# Side-chain substitutions in a nanobody against a bacterial protein

Our target is a low-complexity protein from Alphaproteobacteria.

Target sequence: MKLKPGCIIEHTDLSSFDFAEIDLAGATLTKCVLRDVQLTGTCLQDARLTQVRLIRCRFANVDMRDAIFEDCSFIDDAGHVGAQFAFSRLDQSRFRRCDLSFAKIDRSTLFGVEFDACNMRGAEFHKADFSRTFGRKLVKTAASVRGCNLEFADLNGIRMPDCDLSNSTFREAVLFDSDLEGADLRGSDLVLALTAGAKFARADLRGADVADLNLRELATLEGMIVSAGQQPHLLAAMGLEVYPD

Starting nanobody, numbered sequentially along its chain: QVQLVESGGGLVQPGGSLRLSCAASGFSFKFDVMNWVRQPPGKGLEWVSDIFPGDGYTTYADSVEGRFTIIRDNDKKMVYLQMTSLKTEDTAVYYCARGLAWWIAIFGGASFDYEGQGTQVTVSS

Structure prediction before any mutation:
Amino acid sequence: MKLKPGCIIEHTDLSSFDFAEIDLAGATLTKCVLRDVQLTGTCLQDARLTQVRLIRCRFANVDMRDAIFEDCSFIDDAGHVGAQFAFSRLDQSRFRRCDLSFAKIDRSTLFGVEFDACNMRGAEFHKADFSRTFGRKLVKTAASVRGCNLEFADLNGIRMPDCDLSNSTFREAVLFDSDLEGADLRGSDLVLALTAGAKFARADLRGADVADLNLRELATLEGMIVSAGQQPHLLAAMGLEVYPD
Amino acid sequence: QVQLVESGGGLVQPGGSLRLSCAASGFSFKFDVMNWVRQPPGKGLEWVSDIFPGDGYTTYADSVEGRFTIIRDNDKKMVYLQMTSLKTEDTAVYYCARGLAWWIAIFGGASFDYEGQGTQVTVSS
Repeated sequence: MKLKPGCIIEHTDLSSFDFAEIDLAGATLTKCVLRDVQLTGTCLQDARLTQVRLIRCRFANVDMRDAIFEDCSFIDDAGHVGAQFAFSRLDQSRFRRCDLSFAKIDRSTLFGVEFDACNMRGAEFHKADFSRTFGRKLVKTAASVRGCNLEFADLNGIRMPDCDLSNSTFREAVLFDSDLEGADLRGSDLVLALTAGAKFARADLRGADVADLNLRELATLEGMIVSAGQQPHLLAAMGLEVYPD
Repeated sequence: QVQLVESGGGLVQPGGSLRLSCAASGFSFKFDVMNWVRQPPGKGLEWVSDIFPGDGYTTYADSVEGRFTIIRDNDKKMVYLQMTSLKTEDTAVYYCARGLAWWIAIFGGASFDYEGQGTQVTVSS
């Protein structure tokens, strides 16, 4: 068995292999285990991983653009230590039905990343960049976090304007000073989320649970979209007493 | 605190049917993967089925596919396992579990954390 671009590996424990600086572009891994692996400088561009366990793996300076992860787990056996990504390129990558709980995503690029039906409980995003510059002046952001669990996630200062954050839970997540202007938050759970300084202008909150969303602490809210049924909760969170008559 | 309470087990004859229930509390049930796993007498854990949040995507172990159906009810925070065409090999203590557990089918369940007491299913003539 040889680790090379386009290789196909199935039902294998790869924990003893050296992944540093290896080119695995377009590789397909299915039903594999990587335990305590350092993927420093590894290229996983266009790779596809299905039903892979990546226990206590570290991704440093990894190129993962356009990679696909389906039914993968990155959490350790005890449920305490997640994957670490640092200085890595995750642009246009897709994670479907993955366990990314307690993952640490640090100083990495994520333009066009998609997370669908993932467990991201307690995940931390530090200086994560969801933007891309087009030409000289046009900066766009793009990301999708749909159907995901971000309970207790640290999203402090995250910049995800106009991104899809729908049908996800942010219960008890930290959203201080975040930029969510124009974001799609429909059907999402914001109960007990910490939102001081967050920008919510034009964000769509229809169908979201907003029971603890305090509008007075938001940095922006102009054009925020809400349903009529959410009004009593929003007023109560600001400290008003709402009576039926 | 997460709590999972399994029920609905019992004694049935081969070819019979049974519906297991799992009541969940203490976590964001709507957003978690839910599983059934089982422990046959004197054997290690076997993964049975899972159901994902959102569109309800399901997968099944080969040994039960076509006979068992996993169902979730997010409003009641319940997971069910509808079992039909039961065989003596289905005799086990059945547990529900949250989070991905598919690797039990491939690598075994040595580090599986039980969160409930399970429910006994006995298939015997």

Every structure and binding effect here is predicted by computation, and none is measured.

## Trial 1: F52->Y

We begin with binder F52, which rests against target R97. With F52->Y in place, the binder is predicted to underperform the running best, our starting design. Tyrosine adds only a hydroxyl, but the variant cannot be placed reliably, so the cause stays open.

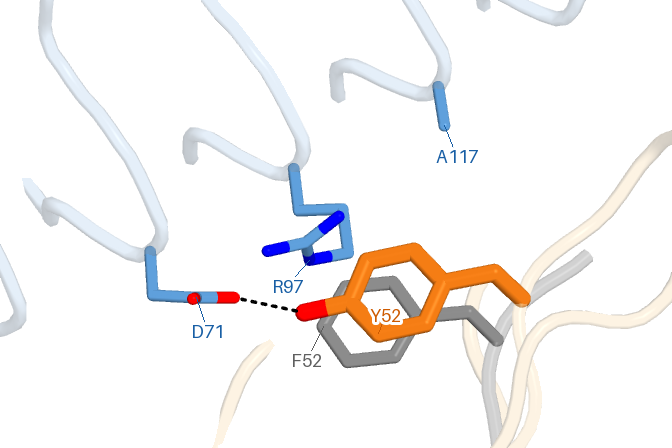
Binder F52->Y, with the old side chain gray, the new one orange, and target D71, R97 and A117 blue. These views use one predicted model apiece and draw its polar contacts as dashes; the description keeps to bonds found in a majority of the models.

## Trial 2: L100->F and W103->E

Binder L100 touches target C98 and D99, while binder W103 lies against target R53 and S73. So, L100->F with W103->E versus the running best: the variant is predicted to bind weaker. Its pose is uncertain, and either added bulk or the lost tryptophan ring could be responsible.

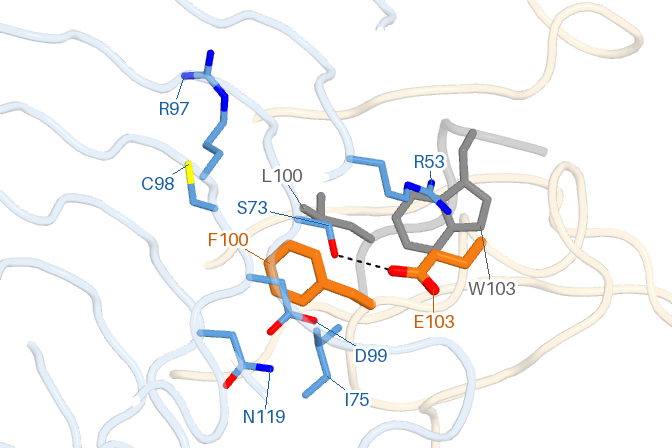
L100->F and W103->E, with target R53, S73, C98 and D99.

## Trial 3: L100->M

Now binder L100, beside target C98 and D99, changes alone. L100->M against the running best in predicted binding: advantage to the variant, which we carry forward.

Methionine keeps both contacts and adds target D71 and C72, although binder D32 loses its hydrogen bond to target N149. A flexible, unbranched chain probably reaches surface that leucine cannot.

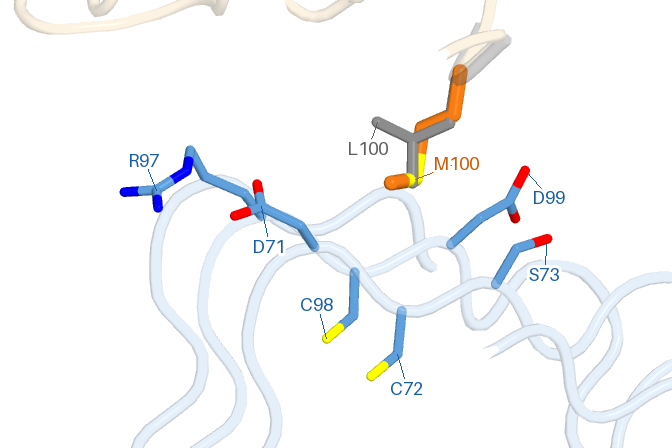
L100->M, with target D71, C72, C98 and D99.

## Trial 4: Y57->R

Binder Y57 leans on target R97. Predicted binding strength for the Y57->R variant is higher than for the running best, so we keep it. Arginine still touches R97, bringing two positive charges together, and these contacts do not explain the gain.

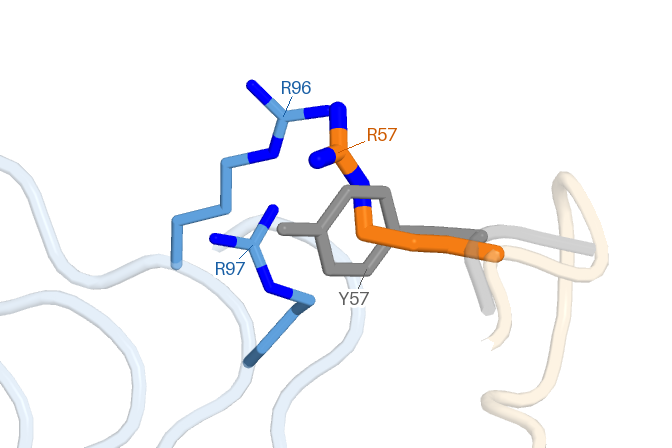
Y57->R, with target R96 and R97.

## Trial 5: F31->Q and F52->Y

Binder F31 covers target C148, N149 and T169, and binder F52 meets target R97. With F31->Q and F52->Y in place, the binder is expected to fall far below the running best. No dependable pose emerges. Since F52->Y alone costs less, glutamine probably adds to the damage.

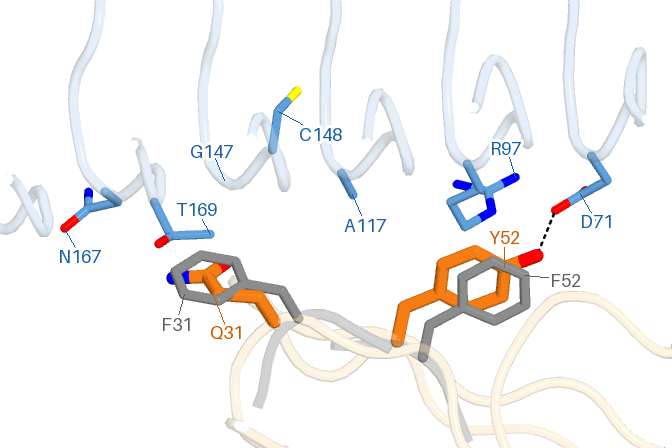
F31->Q and F52->Y, with target R97, C148 and T169.

## Trial 6: D55->N and I106->V

Binder D55 has no lasting target contact, whereas binder I106 touches target K31. So, D55->N with I106->V versus the running best: much weaker predicted binding. Asparagine stays unengaged and valine still meets K31, so we cannot tell whether the lost charge or the shorter chain matters more.

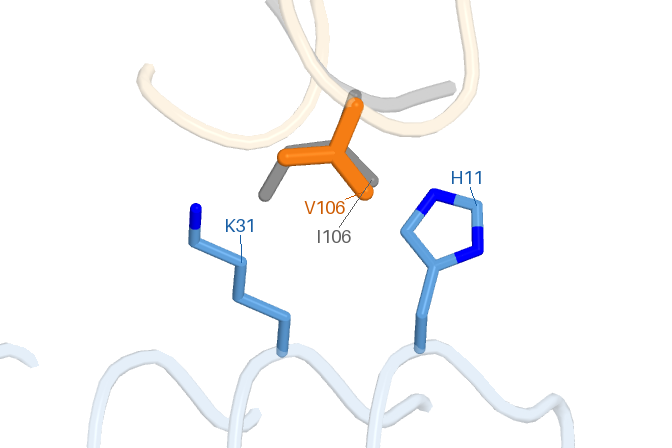
I106->V, with target H11 and K31.

## Trial 7: A110->S

Binder A110 has no regular partner on the target. A110->S against the running best in computed binding: roughly a tie, and alanine stays. Serine finds no partner either, which may be why its hydroxyl matters so little.

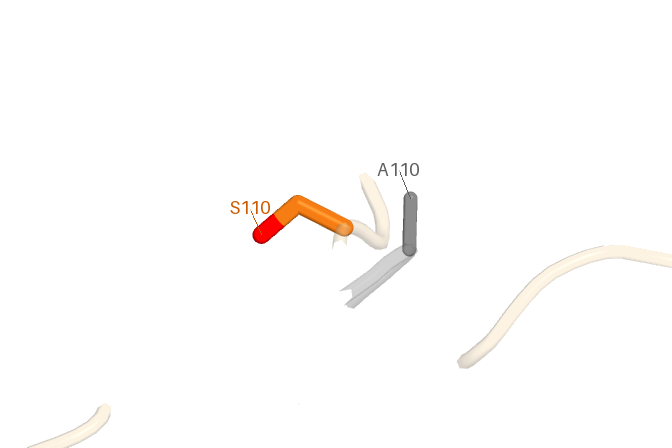
A110->S, with no target residue near enough to draw.

## Trial 8: M100->H

We return to binder M100, lying against target D71, C72 and D99. Modelled binding strength for the M100->H variant is far lower than for the running best.

Histidine touches target R97 and D99 and hydrogen-bonds to the R97 backbone, but leaves D71 and C72. The new bond apparently cannot repay the loss of methionine's fit.

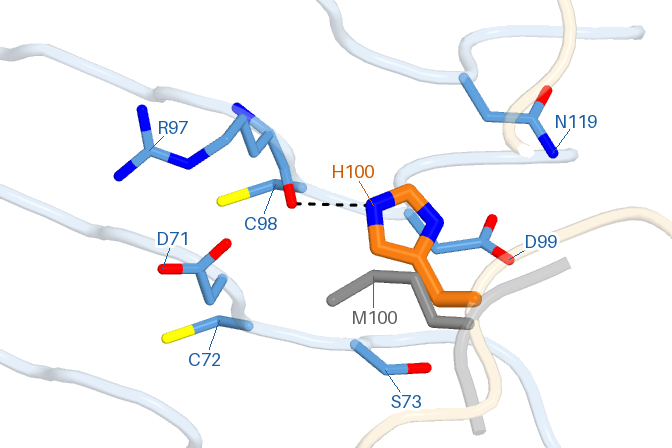
M100->H, with target D71, C72, R97 and D99.

## Trial 9: I106->Q

Next, binder I106, resting on target K31, changes by itself. With I106->Q in place, the binder is predicted to underperform the running best by a wide margin.

Glutamine touches target H11 and K31 and hydrogen-bonds to the K31 backbone. Elsewhere, target R121 gains a salt bridge with binder D32 and a like-charged neighbour in binder R98. Perhaps lysine's hydrocarbon stem prefers a nonpolar partner, since burying an amide means stripping away its water.

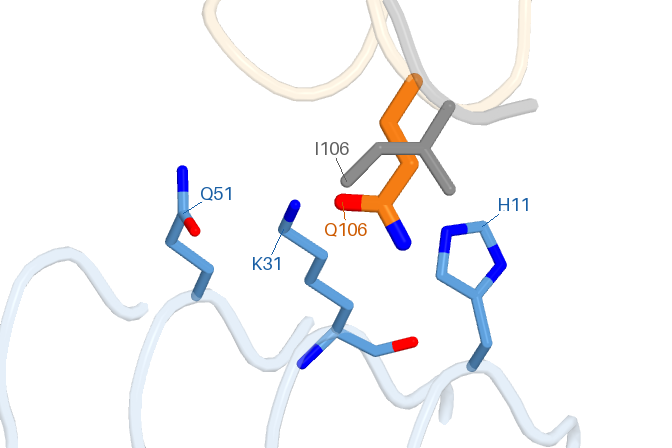
I106->Q, with target H11, K31 and Q51.

## Trial 10: M100->L

Here binder M100, on target D71, C72 and D99, goes back to leucine. So, the M100->L variant versus the running best: the variant is expected to bind weaker. Leucine meets target C98 and D99 but misses D71 and C72, again suggesting that methionine's reach matters.

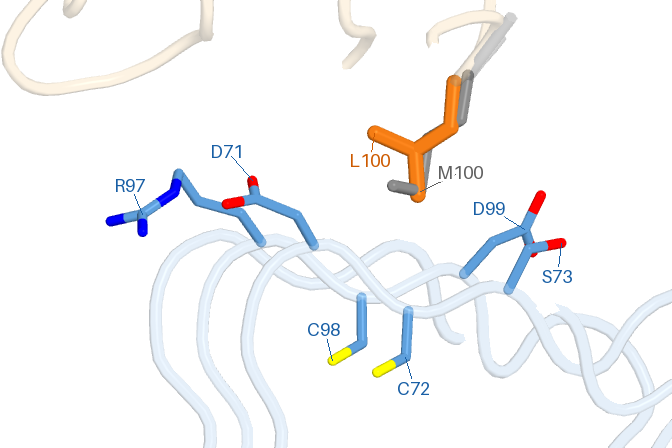
M100->L, with target D71, C72, C98 and D99.

## Trial 11: F107->S

Binder F107 lies across target K31 and V33. F107->S against the running best in predicted binding: advantage to the running best. Serine only grazes target R53, and binder R98 sits near the likewise positive target R121. The likely cost is losing the ring's nonpolar cover over K31 and V33.

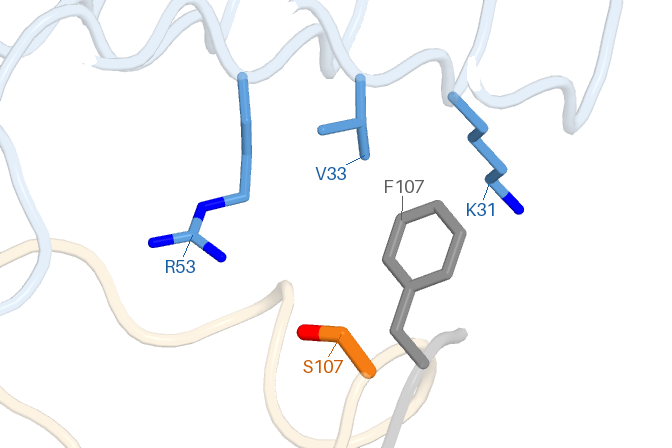
F107->S, with target K31, V33 and R53.

## Trial 12: V33->T and M100->F

The binder's own V33 makes no consistent target contact, while its M100 meets target D71, C72 and D99. Computed binding strength with V33->T and M100->F is far lower than for the running best.

Threonine remains unengaged, and phenylalanine settles on target R97, C98 and D99. Binder W102 trades packing against target R53 for D71, binder D32 hydrogen-bonds to target N149, and binder R98 nears target R121. A rigid ring may fit poorly at 100, as histidine suggests, but threonine could share the blame.

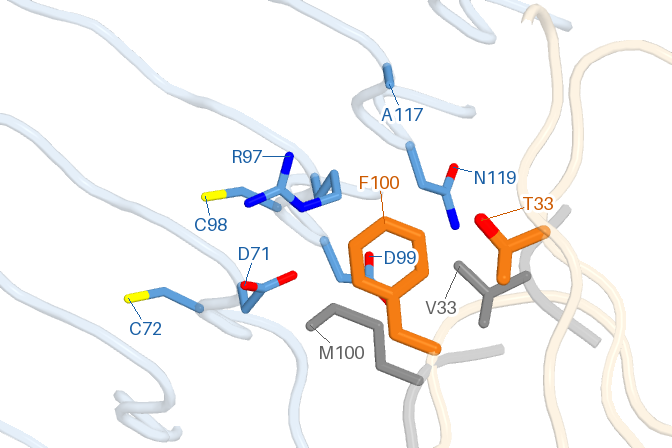
V33->T and M100->F, with target D71, C72, R97, C98 and D99.

## Trial 13: S28->K

Binder S28 just brushes target N149 and E151. With S28->K in place, the binder is predicted to trail the running best. Lysine forms a salt bridge with target D189 but also approaches target R171, where repulsion may outweigh that attraction.

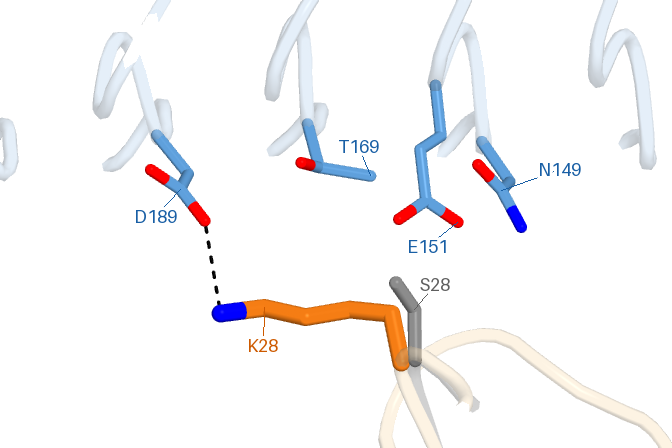
S28->K, with target N149, E151 and D189.

## Trial 14: F31->Q

Now we isolate binder F31, the ring against target C148, N149 and T169. So, the F31->Q variant versus the running best: far weaker predicted binding. We have no trustworthy pose, but this substitution suffices for a large loss, plausibly because glutamine cannot replace a broad, flat packing surface.

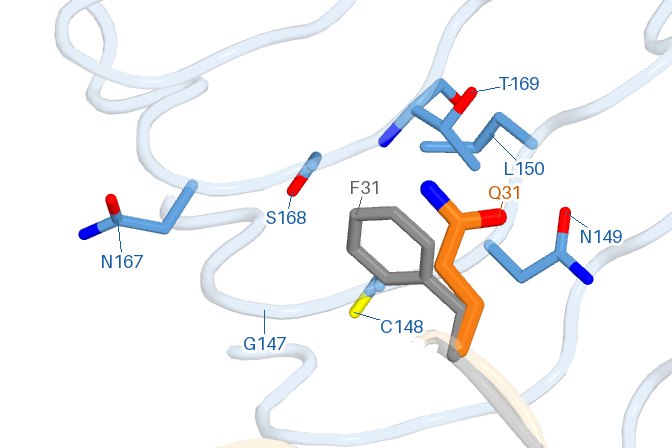
F31->Q laid onto the earlier design's pose, with target C148, N149 and T169.

## Trial 15: S111->P and F112->L

Neither S111 nor F112 of the binder holds a steady contact with the target. S111->P with F112->L against the running best in modelled binding: advantage to the variant, and both carry forward.

Leucine now touches target D77, while proline has no stable partner. The gain could come from that contact, from proline stiffening the loop, or from both.

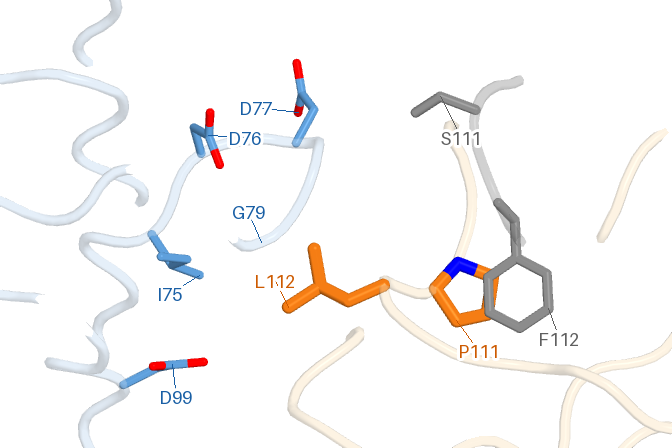
S111->P and F112->L, with the old binder laid onto the new pose beside target I75, D76 and D77.

## Trial 16: S28->R

Binder S28 now lightly touches target E151. Predicted binding strength for the S28->R variant is lower than for the running best. Arginine pairs with target D189 while pressing against target R171. As with lysine, the neighbouring positive charge may cost more than the salt bridge earns.

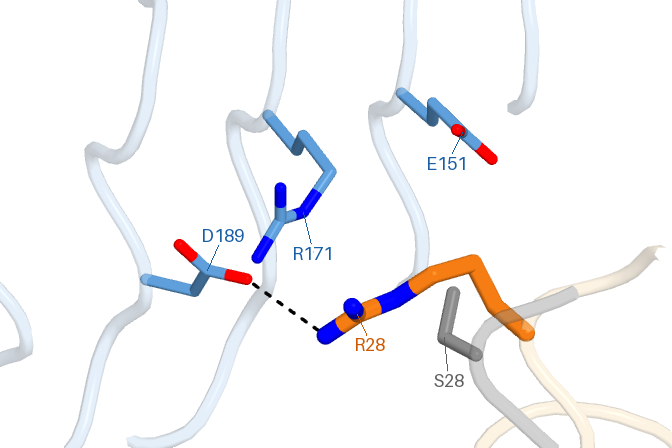
S28->R, with target E151, R171 and D189.

## Trial 17: D32->T

Binder D32 makes only glancing contact with target N149. With D32->T in place, the binder is predicted to fall far short of the running best.

Threonine holds no lasting contact, the binder shifts on the target, and binder F107 loses target K31. Aspartate may help position the binding loops, since its direct contact hardly explains such a loss.

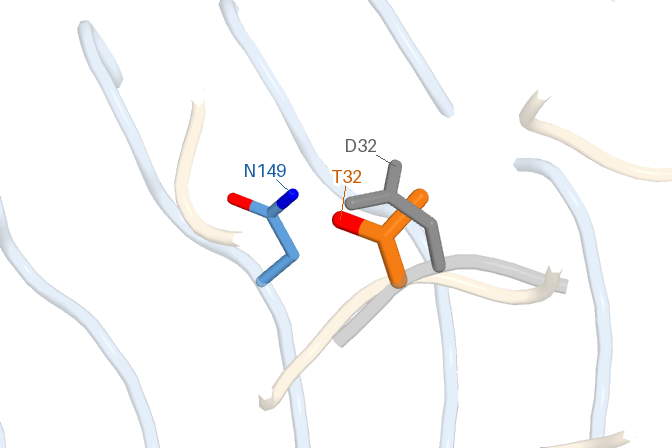
D32->T, with target N149.

## What this target wants

Our overall best carries Y57->R, L100->M, S111->P and F112->L. It is predicted to bind far better than the start, with moderate confidence in the modelled interface.

Final sequence: QVQLVESGGGLVQPGGSLRLSCAASGFSFKFDVMNWVRQPPGKGLEWVSDIFPGDGRTTYADSVEGRFTIIRDNDKKMVYLQMTSLKTEDTAVYYCARGMAWWIAIFGGAPLDYEGQGTQVTVSS

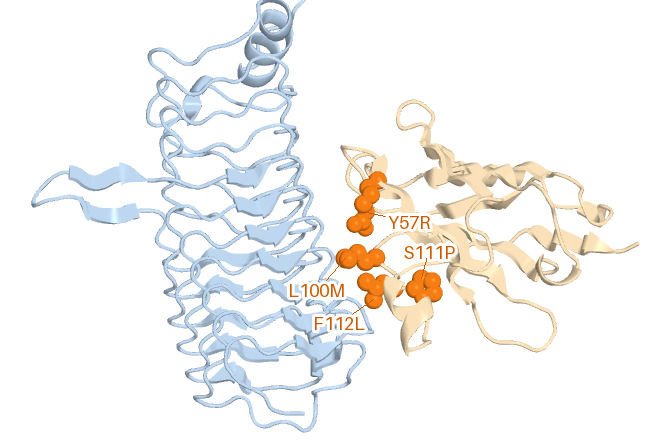
The whole final complex, with the target pale blue, the binder pale orange, and side chains that differ from the start as orange spheres.

The predictions favor phenylalanine at three binder positions: 31, over target G147 to N149 and N167 to T169; 52, against target R97; and 107, across target K31 to V33. They also favor nonpolar isoleucine at binder 106, beside target K31. Binder W102 and W103 both meet target R53, and W102 hydrogen-bonds to the backbone of target D71, though neither tryptophan is tested alone.

At binder 100, the preference is for flexible methionine, reaching target D71 and C72. At 57 it is for arginine, whose salt bridge to target D71 in the final model may offset its closeness to target R97. Binder P111 and L112 are favored as a pair, and aspartate at 32 despite its sparse contact.

The predictions argue against positive charge at binder 28, glutamine at 31 or 106, threonine at 32, tyrosine at 52, leucine or histidine at 100, and serine at 107. On this surface, they generally favor keeping well-fitted nonpolar packing over trading it for a new hydrogen bond.